Biochemist: The target is a single-stranded DNA-binding protein from Chloroflexota: MSWNNDCRFIGNITHPPHFQRVGESRLPFLRLYLAVDDGREHTAYVRVVAYGDVALLTYPYLQAGSKIMVQARYRQRRRHDRNEKVHEFVADHIVFIDKIDWERGDAARARLQAAQEVSLAGGL

The starting binder is a nanobody: QVQLVESGGALVQPGGSLRLSCAASGFTSSTRIYRWYRQAPGKEREWVAGMMSSGINASYEDSVKGRFTISRDDARNTVYLQMNSLKPEDTAVYYCNVESSGQYWGQGTQVTVSS

Predicted structure:
């Protein structure tokens, strides 16, 4: 039940997407900055994050300039080393509006999977 | 808990059409990558088509472009492969693959194109 915190944006990714694995579980994490035009020559810039399969499966196919829609929940969190609030949107769903470059994305996904397998094989 | 049930494979004449279905259940994430693969006797399994669960973006292996269409019905959690203008070279076992937190495979469905 998150009907009271449900946000939807359409916009273009402004910076190269950031991907990493976080915590002991090595949870996939994705961060995007999205330019959202309100149709009146005003642009809002929103911080979008995603976790798990949303992050893992979309990251290889995203790049700066990609036009996407996100369905997200708003959250505030405090930066660990600063007394600053960060306003961000946790994406539950990412929809590609532009055509996907499947060749590039599939190659990037293969590199990501290979890096994960090396990490698991290397262990400690 | 994750289940893939494929159907629609048949014997068909060259130039004919078939529609394969893959009913997917048990996934916890709405973000998925759907793929069809095929394997002819004595050959390696090859990728045929793919799409993301977001629906409108699909990609195809060159030899099937314009003849095959991947699609989905989100209400039924089902992915389809519409195959038109079938050729004997399309004879293979067709496999549904769904990626989410892992990769999941169906058992395959036989398509035979023969005069």
């Amino acid at each position: 039940m998150s009907w009271n915190n449900d946000c939807r944006f359409i916009g273009n990714i402004t910076h190269p997407p950031h991907f990493q694995r976080v915590g002991e579980s090595r949870l996939p994490f994705l961060r995007l900055y999205l330019a959202v035009d309100d149709g009146r020559e005003h642009t809002a810039y929103v911080r979008v994050v995603a976790y798990g399969d949303v992050a893992l499966l979309t990251y290889p196919y995203l790049q700066a300039g990609s036009k996407i829609m996100v369905q997200a929940r708003y959250r505030q969190r405090r930066r660990h080393d600063r007394n600053e609030k960060v306003h961000e949107f946790v994406a539950d769903h990412i929809v590609f509006i532009d055509k996907i470059d499947w060749e590039r994305g599939d190659a990037a996904r293969a590199r990501l999977q290979a890096a994960q397998e090396v990490s698991l094989a290397g262990g400690l | 808990q994750v289940q893939l049930v494929e159907s629609g494979g048949a014997l068909v004449q060259p130039g004919g059409s078939l529609r394969l279905s893959c009913a997917a259940s048990g996934f916890t994430s709405s973000t998925r990558i759907y793929r069809w693969y095929r394997q002819a006797p004595g050959k390696e399994r090859e990728w045929v088509a793919g799409m993301m669960s977001s629906g409108i973006n699909a990609s195809y292996e060159d030899s099937v472009k314009g003849r095959f269409t991947i699609s989905r019905d989100d209400a039924r959690n089902t992915v389809y492969l519409q195959m038109n203008s079938l050729k004997p070279e399309d004879t293979a076992v067709y496999y549904c693959n769904v990626e989410s937190s892992g990769q999941y495979w169906g058992q395959g469905t036989q398509v035979t194109v023969s005069s």

Where does it sit?

Structural biologist: Numbering each chain sequentially, without an antibody scheme, CDR2 meets the target's hydrophobic Tyr61, Phe96, Ile100 and Trp102. CDR1 and CDR3 reach target helices bearing Asp53, Leu57 and Arg109. All structures and binding changes here are computed, with no confirming measurement.

Biochemist: The start is our first reference. Binder Arg35 lies near target Arg109, Met51 grazes target Trp102, and Ser54 skims the target's Phe96 strand. With Arg35 to His, Met51 to Leu and Ser54 to Asn, is predicted binding worse?

Structural biologist: Yes, worse. The variant has no reliable placement, leaving the cause unclear.

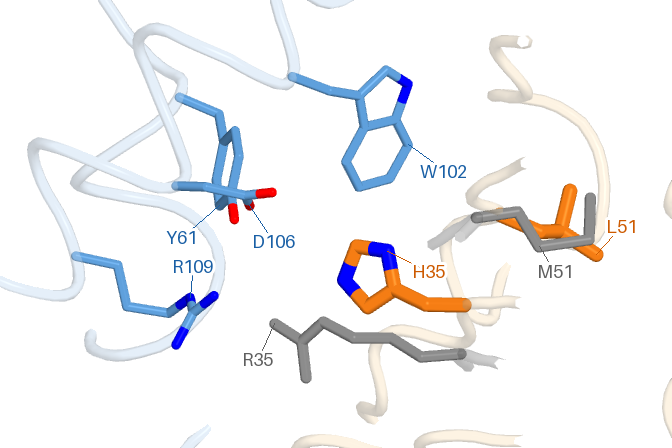
Arg35 to His and Met51 to Leu near target Trp102 and Arg109, with old side chains gray, new ones orange and target residues blue. Dashes in these pictures mark polar contacts in a single prediction; the text follows the consensus of the predictions, so the two can differ.

Biochemist: Binder Ile33 rests against target Leu57, Tyr61 and Trp102, while Ala58 and Ser101 brush target Trp102 and Asp53, respectively. Do Ile33 to Gln, Ala58 to Leu and Ser101 to Lys reduce predicted affinity?

Structural biologist: Yes, they reduce it, and no dependable complex emerges. Polar glutamine may suit that hydrophobic patch poorly, though its effect isn't isolated.

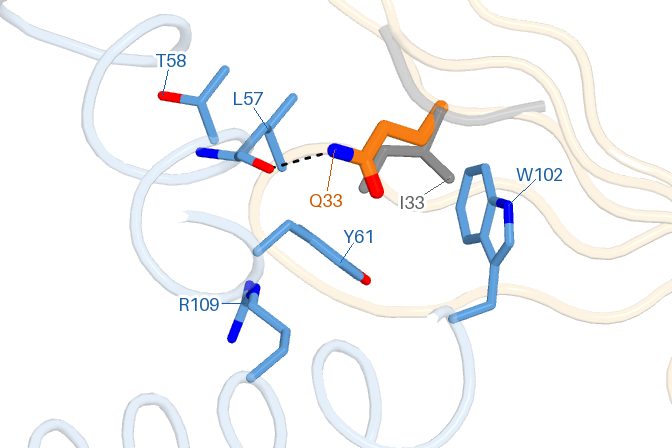
Ile33 to Gln near target Leu57, Tyr61 and Trp102.

Biochemist: Binder Thr31 contacts target Leu57, and Ser59 target Trp102. Do Thr31 to Met and Ser59 to Tyr make a better or worse predicted binder?

Structural biologist: Neither; it stays comparable, and the reference stands. Methionine meets target Val54 and tyrosine keeps the Trp102 contact, suggesting room for both but little benefit.

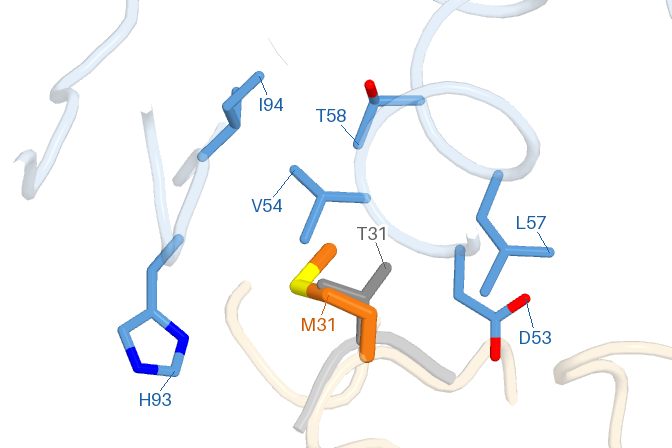
Thr31 to Met near target Val54 and Leu57.

Biochemist: Binder Thr31 touches target Leu57, and Asn57 hydrogen-bonds to target Phe96's backbone. Will Thr31 to Asp and Asn57 to Glu let the modelled binder engage more strongly?

Structural biologist: No, less strongly, and its placement is uncertain. Added negative charge near target Asp53 might contribute.

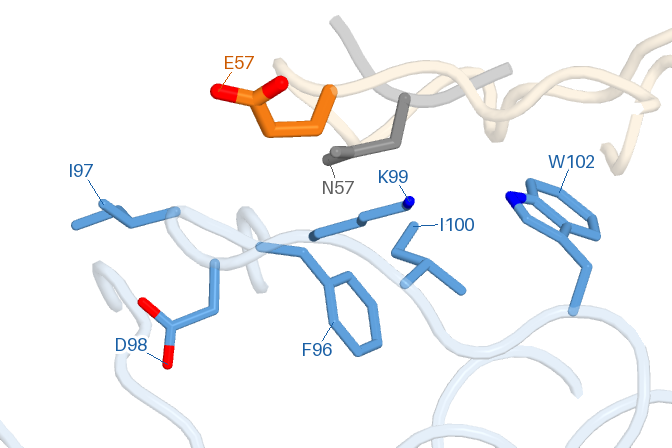
Asn57 to Glu near target Phe96, Asp98 and Lys99.

Biochemist: Consider Ser54 to Phe and Ile56 to Tyr, where the old residues only skim the target from Ile94 to Ile97. Do they raise, lower or preserve predicted binding?

Structural biologist: They raise it greatly, making this the reference. Phe54 nestles among target Leu57, Thr58, Tyr61, Phe96 and Ile100, with a backbone-to-backbone hydrogen bond to Phe96. Tyr56 leans on target Ile97. Binder Asn57 gains a hydrogen bond to target Ile100's backbone, and Ser30 to target His93, although binder Ile33 and Met52 lose some packing. Burying hydrophobic surface while pairing with the strand probably explains the gain.

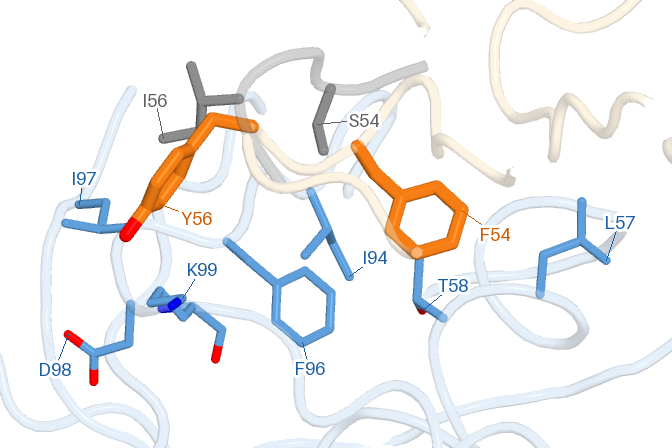
Ser54 to Phe and Ile56 to Tyr near target Leu57, Phe96 and Ile97.

Biochemist: Binder Ile33 now only grazes target Trp102 and its surroundings, while Tyr56 contacts target Ile97. Is the variant with Ile33 to Val and Tyr56 to Trp predicted to bind worse?

Structural biologist: No, better, and it becomes the reference. Val33 settles against target Trp102. Trp56 lies against target Lys99 and hydrogen-bonds to Ile97's backbone. Its indole offers both a broad face and a hydrogen-bond donor, which may help offset the lost bond from binder Ser30 to target His93.

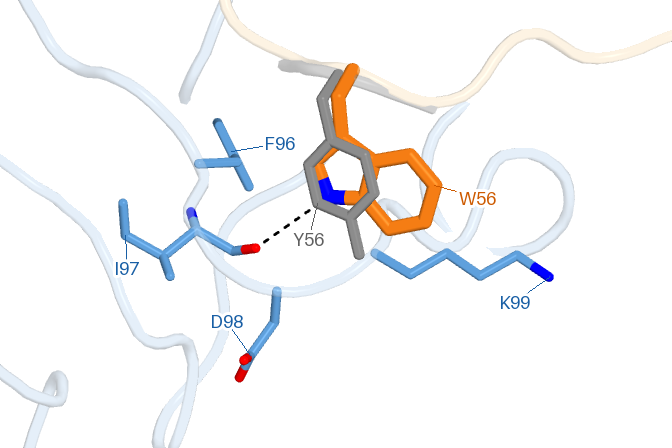
Tyr56 to Trp near target Ile97 and Lys99.

Biochemist: Binder Phe54 fills the patch around target Phe96, Asn57 holds the target's Lys99, Ile100 and Trp102 loop, and Ser100 hydrogen-bonds to target Asp53. Do Phe54 to Val, Asn57 to Gln and Ser100 to Gly reduce computed affinity?

Structural biologist: Yes, sharply. Valine meets target His93, glutamine bonds to the target backbone at Ile97 and Asp98, and glycine loses the Asp53 bond. Binder Met52 also leaves target Ile100 and Trp102, suggesting that CDR2 slips.

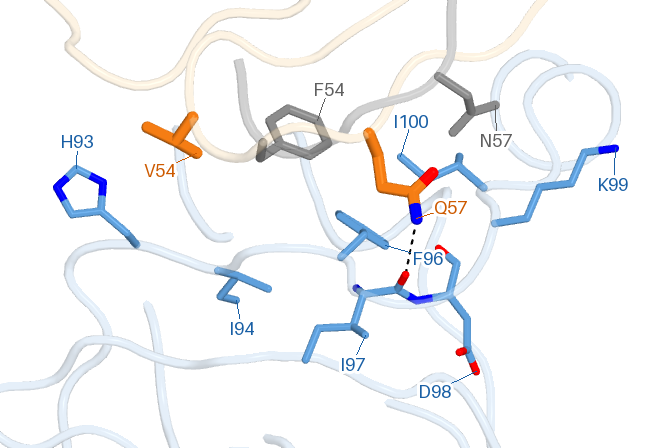
Phe54 to Val and Asn57 to Gln near target His93, Phe96 and Ile100.

Biochemist: Binder Gly50 scarcely reaches target Trp102, Met52 contacts target Tyr61, Ile100 and Trp102, and Phe54 covers the target's Phe96 patch. Do Gly50 to Ser, Met52 to His and Phe54 to Val make a better or worse predicted binder?

Structural biologist: A far better one, our new reference. Ser50 meets target Trp102. His52 keeps methionine's partners, adds target Phe96 and hydrogen-bonds to target Leu57's backbone. Binder Val54 contacts target Ile94 and Phe96, keeping the backbone bond. A ring that both packs and hydrogen-bonds may suit this aromatic patch. Valine appears in the previous variant too, so its fit seems to depend on its neighbours.

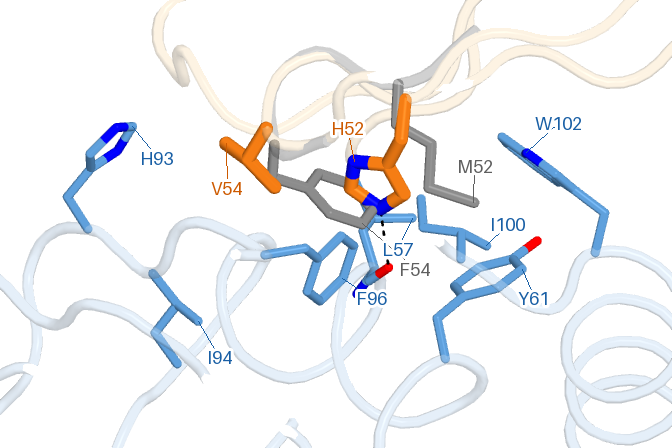
Phe54 to Val and Met52 to His near target Leu57, Tyr61 and Phe96.

Biochemist: Binder Asn57 bonds to target Ile100's backbone, and Ser100 to target Asp53. Will Asn57 to Lys and Ser100 to Asn strengthen predicted engagement?

Structural biologist: No, it is much weaker. Asn100 still bonds to target Asp53, but binder Lys57 and His52 both lose target Ile100. That loss may outweigh a new salt bridge from binder Arg35 to target Asp106.

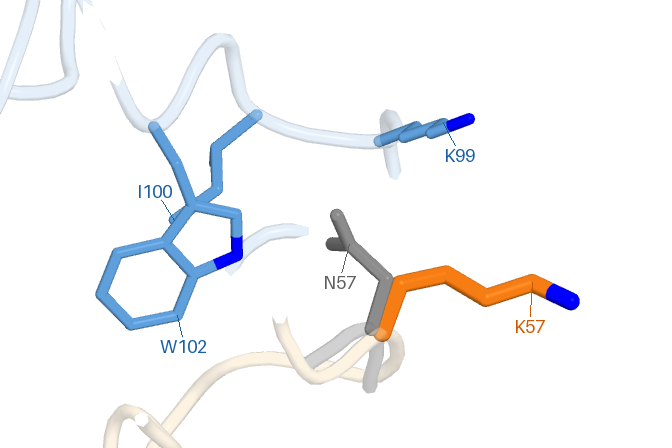
Asn57 to Lys near target Lys99, Ile100 and Trp102.

Biochemist: Consider Gly55 to Phe, Asn57 to Met and Ser59 to Val. The glycine brushes target Phe96 and Ile100, the asparagine grips the Ile100 loop, and the serine touches Trp102. Does predicted binding rise, fall or hold?

Structural biologist: It falls steeply, with no trustworthy arrangement. Phenylalanine may crowd the interface, and methionine cannot reproduce asparagine's side-chain hydrogen bonding.

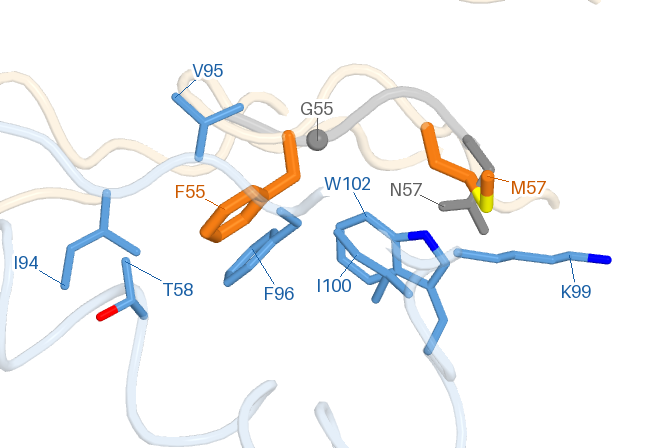
Asn57 to Met and Gly55 to Phe, overlaid on the reference pose, near target Phe96 and Ile100.

Biochemist: Binder Ser29 touches target Asp53, Arg35 neighbours target Arg109, and His52 sits among the target's aromatic rings. With Ser29 to Asn, Arg35 to Trp and His52 to Tyr, is predicted binding worse?

Structural biologist: Yes, far worse. The larger rings may not fit, but the complex is too uncertain to tell.

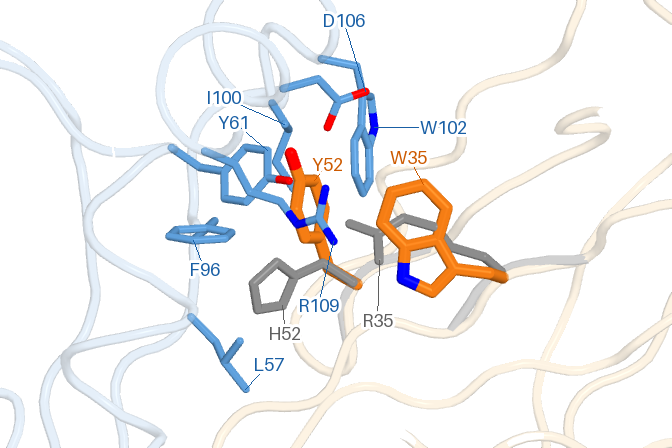
His52 to Tyr and Arg35 to Trp, overlaid on the reference pose, near target Tyr61, Trp102 and Arg109.

Biochemist: Binder Asn57 holds the target's Ile100 loop, and Ser59 adjoins target Trp102. Do Asn57 to Tyr and Ser59 to Arg reduce expected affinity?

Structural biologist: Yes, greatly. Both new residues touch target Trp102, and arginine forms a salt bridge with target Asp106. However, asparagine's hydrogen bonds vanish and binder Val33, His52 and Val54 lose packing, apparently the greater cost.

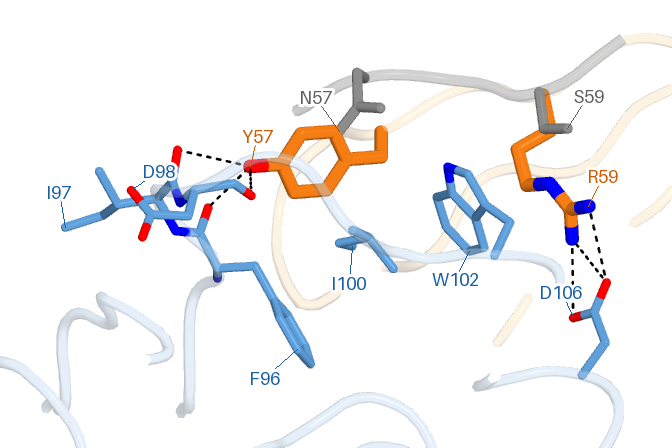
Asn57 to Tyr and Ser59 to Arg near target Trp102 and Asp106, with the reference overlaid on the new pose.

Biochemist: Binder Ser50 and Ser59 both contact target Trp102. Do Ser50 to Ile and Ser59 to Thr make a better or worse predicted binder?

Structural biologist: A much worse one. Both still reach Trp102, but binder Val33 loses it, and Glu99 loses packing against target Arg109. The branched side chains may wedge the surfaces apart.

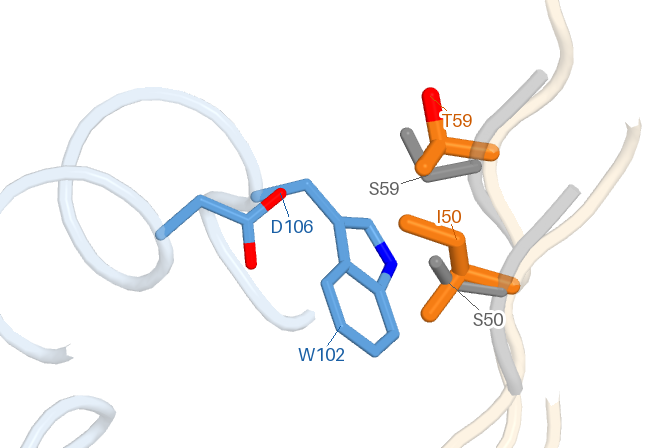
Ser50 to Ile and Ser59 to Thr near target Trp102 and Asp106.

Biochemist: Those serines adjoin target Trp102, while binder Ser101's backbone bonds to target Asp53. Will Ser50 to Gly, Ser59 to Asn and Ser101 to Gly let the modelled binder engage more strongly?

Structural biologist: No, less strongly. Asn59 and Gly101 preserve the old contacts, but Gly50 and binder Val33 no longer sit snugly against target Trp102. Thinner coverage of that ring is a plausible cause.

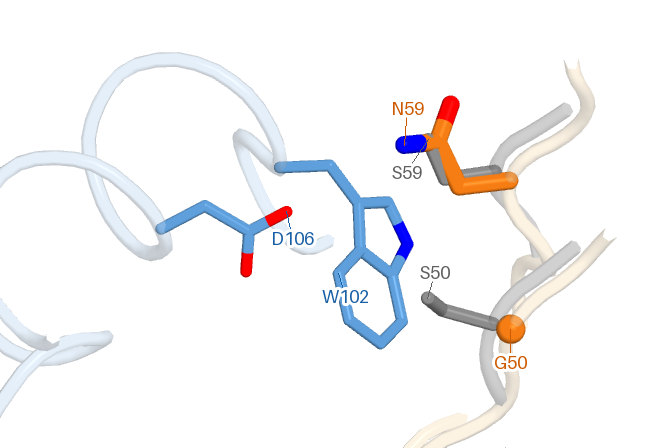
Ser59 to Asn and Ser50 to Gly near target Trp102 and Asp106.

Biochemist: Consider Ser29 to Met, Arg35 to Gly and Ser59 to Arg, at positions beside target Asp53, Arg109 and Trp102, respectively. Do they raise, lower or preserve computed binding?

Structural biologist: They lower it greatly. The binder sits differently, with Met29 on target Arg109 and neither Gly35 nor Arg59 in stable contact. Relieving repulsion between the arginines apparently cannot compensate for the rearrangement.

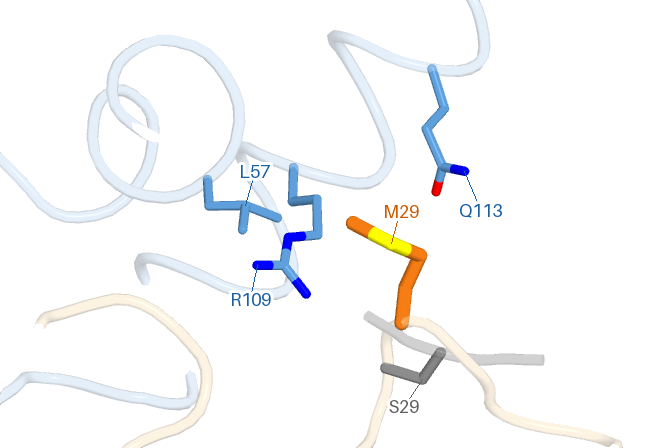
Ser29 to Met near target Leu57, Arg109 and Gln113, with the reference overlaid on the new pose.

Biochemist: Binder Gly55 grazes target Phe96, Asn57 bonds to target Ile100, and Ser101 to target Asp53. With Gly55 to Asp, Asn57 to Tyr and Ser101 to Ala, is predicted binding worse?

Structural biologist: Yes, far worse. Aspartate meets target Phe96 and tyrosine target Lys99, but both those bonds disappear, as does binder Trp56's bond to target Ile97. Again, a salt bridge from binder Arg35 to target Asp106 seems a poor exchange for gripping the loop.

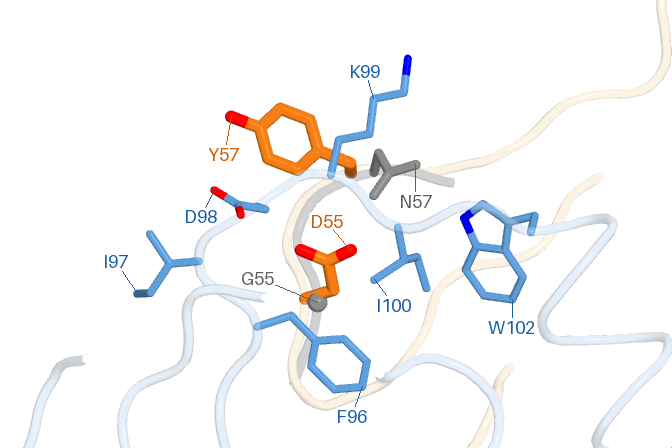
Asn57 to Tyr and Gly55 to Asp near target Phe96, Lys99 and Ile100.

Biochemist: Binder Ser30 brushes target His93, and Ser101's backbone bonds to target Asp53. Do Ser30 to Gly and Ser101 to Asn reduce predicted affinity?

Structural biologist: No, it stays about level, so the reference remains. Gly30 has no lasting contact and Asn101 keeps the backbone bond, suggesting neither side chain contributes much.

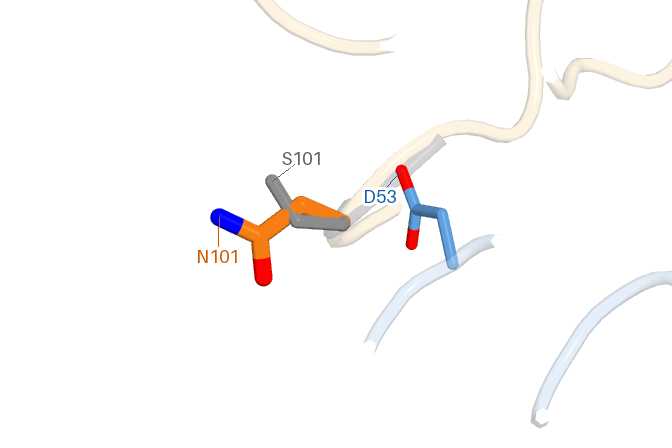
Ser101 to Asn beside target Asp53.

Biochemist: Which design is best overall?

Structural biologist: The one carrying Ile33 to Val, Gly50 to Ser, Met52 to His, Ser54 to Val and Ile56 to Trp. It is predicted to bind far better than the start, with a confidently modelled interface: QVQLVESGGALVQPGGSLRLSCAASGFTSSTRVYRWYRQAPGKEREWVASMHSVGWNASYEDSVKGRFTISRDDARNTVYLQMNSLKPEDTAVYYCNVESSGQYWGQGTQVTVSS

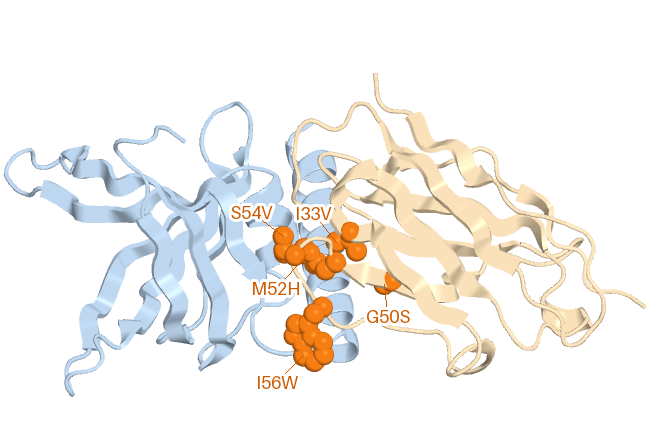
The final complex, with the target pale blue, the binder pale orange and side chains that differ from the start as orange spheres.

Biochemist: What does this target want from a binder?

Structural biologist: The predictions favor a CDR2 that combines hydrophobic packing with hydrogen bonds to the target's backbone. That means histidine at binder position 52 among the aromatic rings, a hydrophobic residue at 54 pairing with target Phe96, and tryptophan at 56 along target Ile97 to Lys99. They also favor keeping binder Asn57 against target Ile100, since every variant replacing it fares worse.

Around target Trp102, they favor the binder's compact Val33, Ser50 and Ser59, although tyrosine at 59 is tolerated early on. At the edges, binder Ser29, Thr31, Ser100 and Ser101 surround target Asp53, and Glu99 pairs with target Arg109.

They discourage replacing binder Gly55, putting branched side chains at both 50 and 59, or trading the loop's hydrogen bonds for a salt bridge to target Asp106. Because every variant combines changes, each single-position preference remains an inference.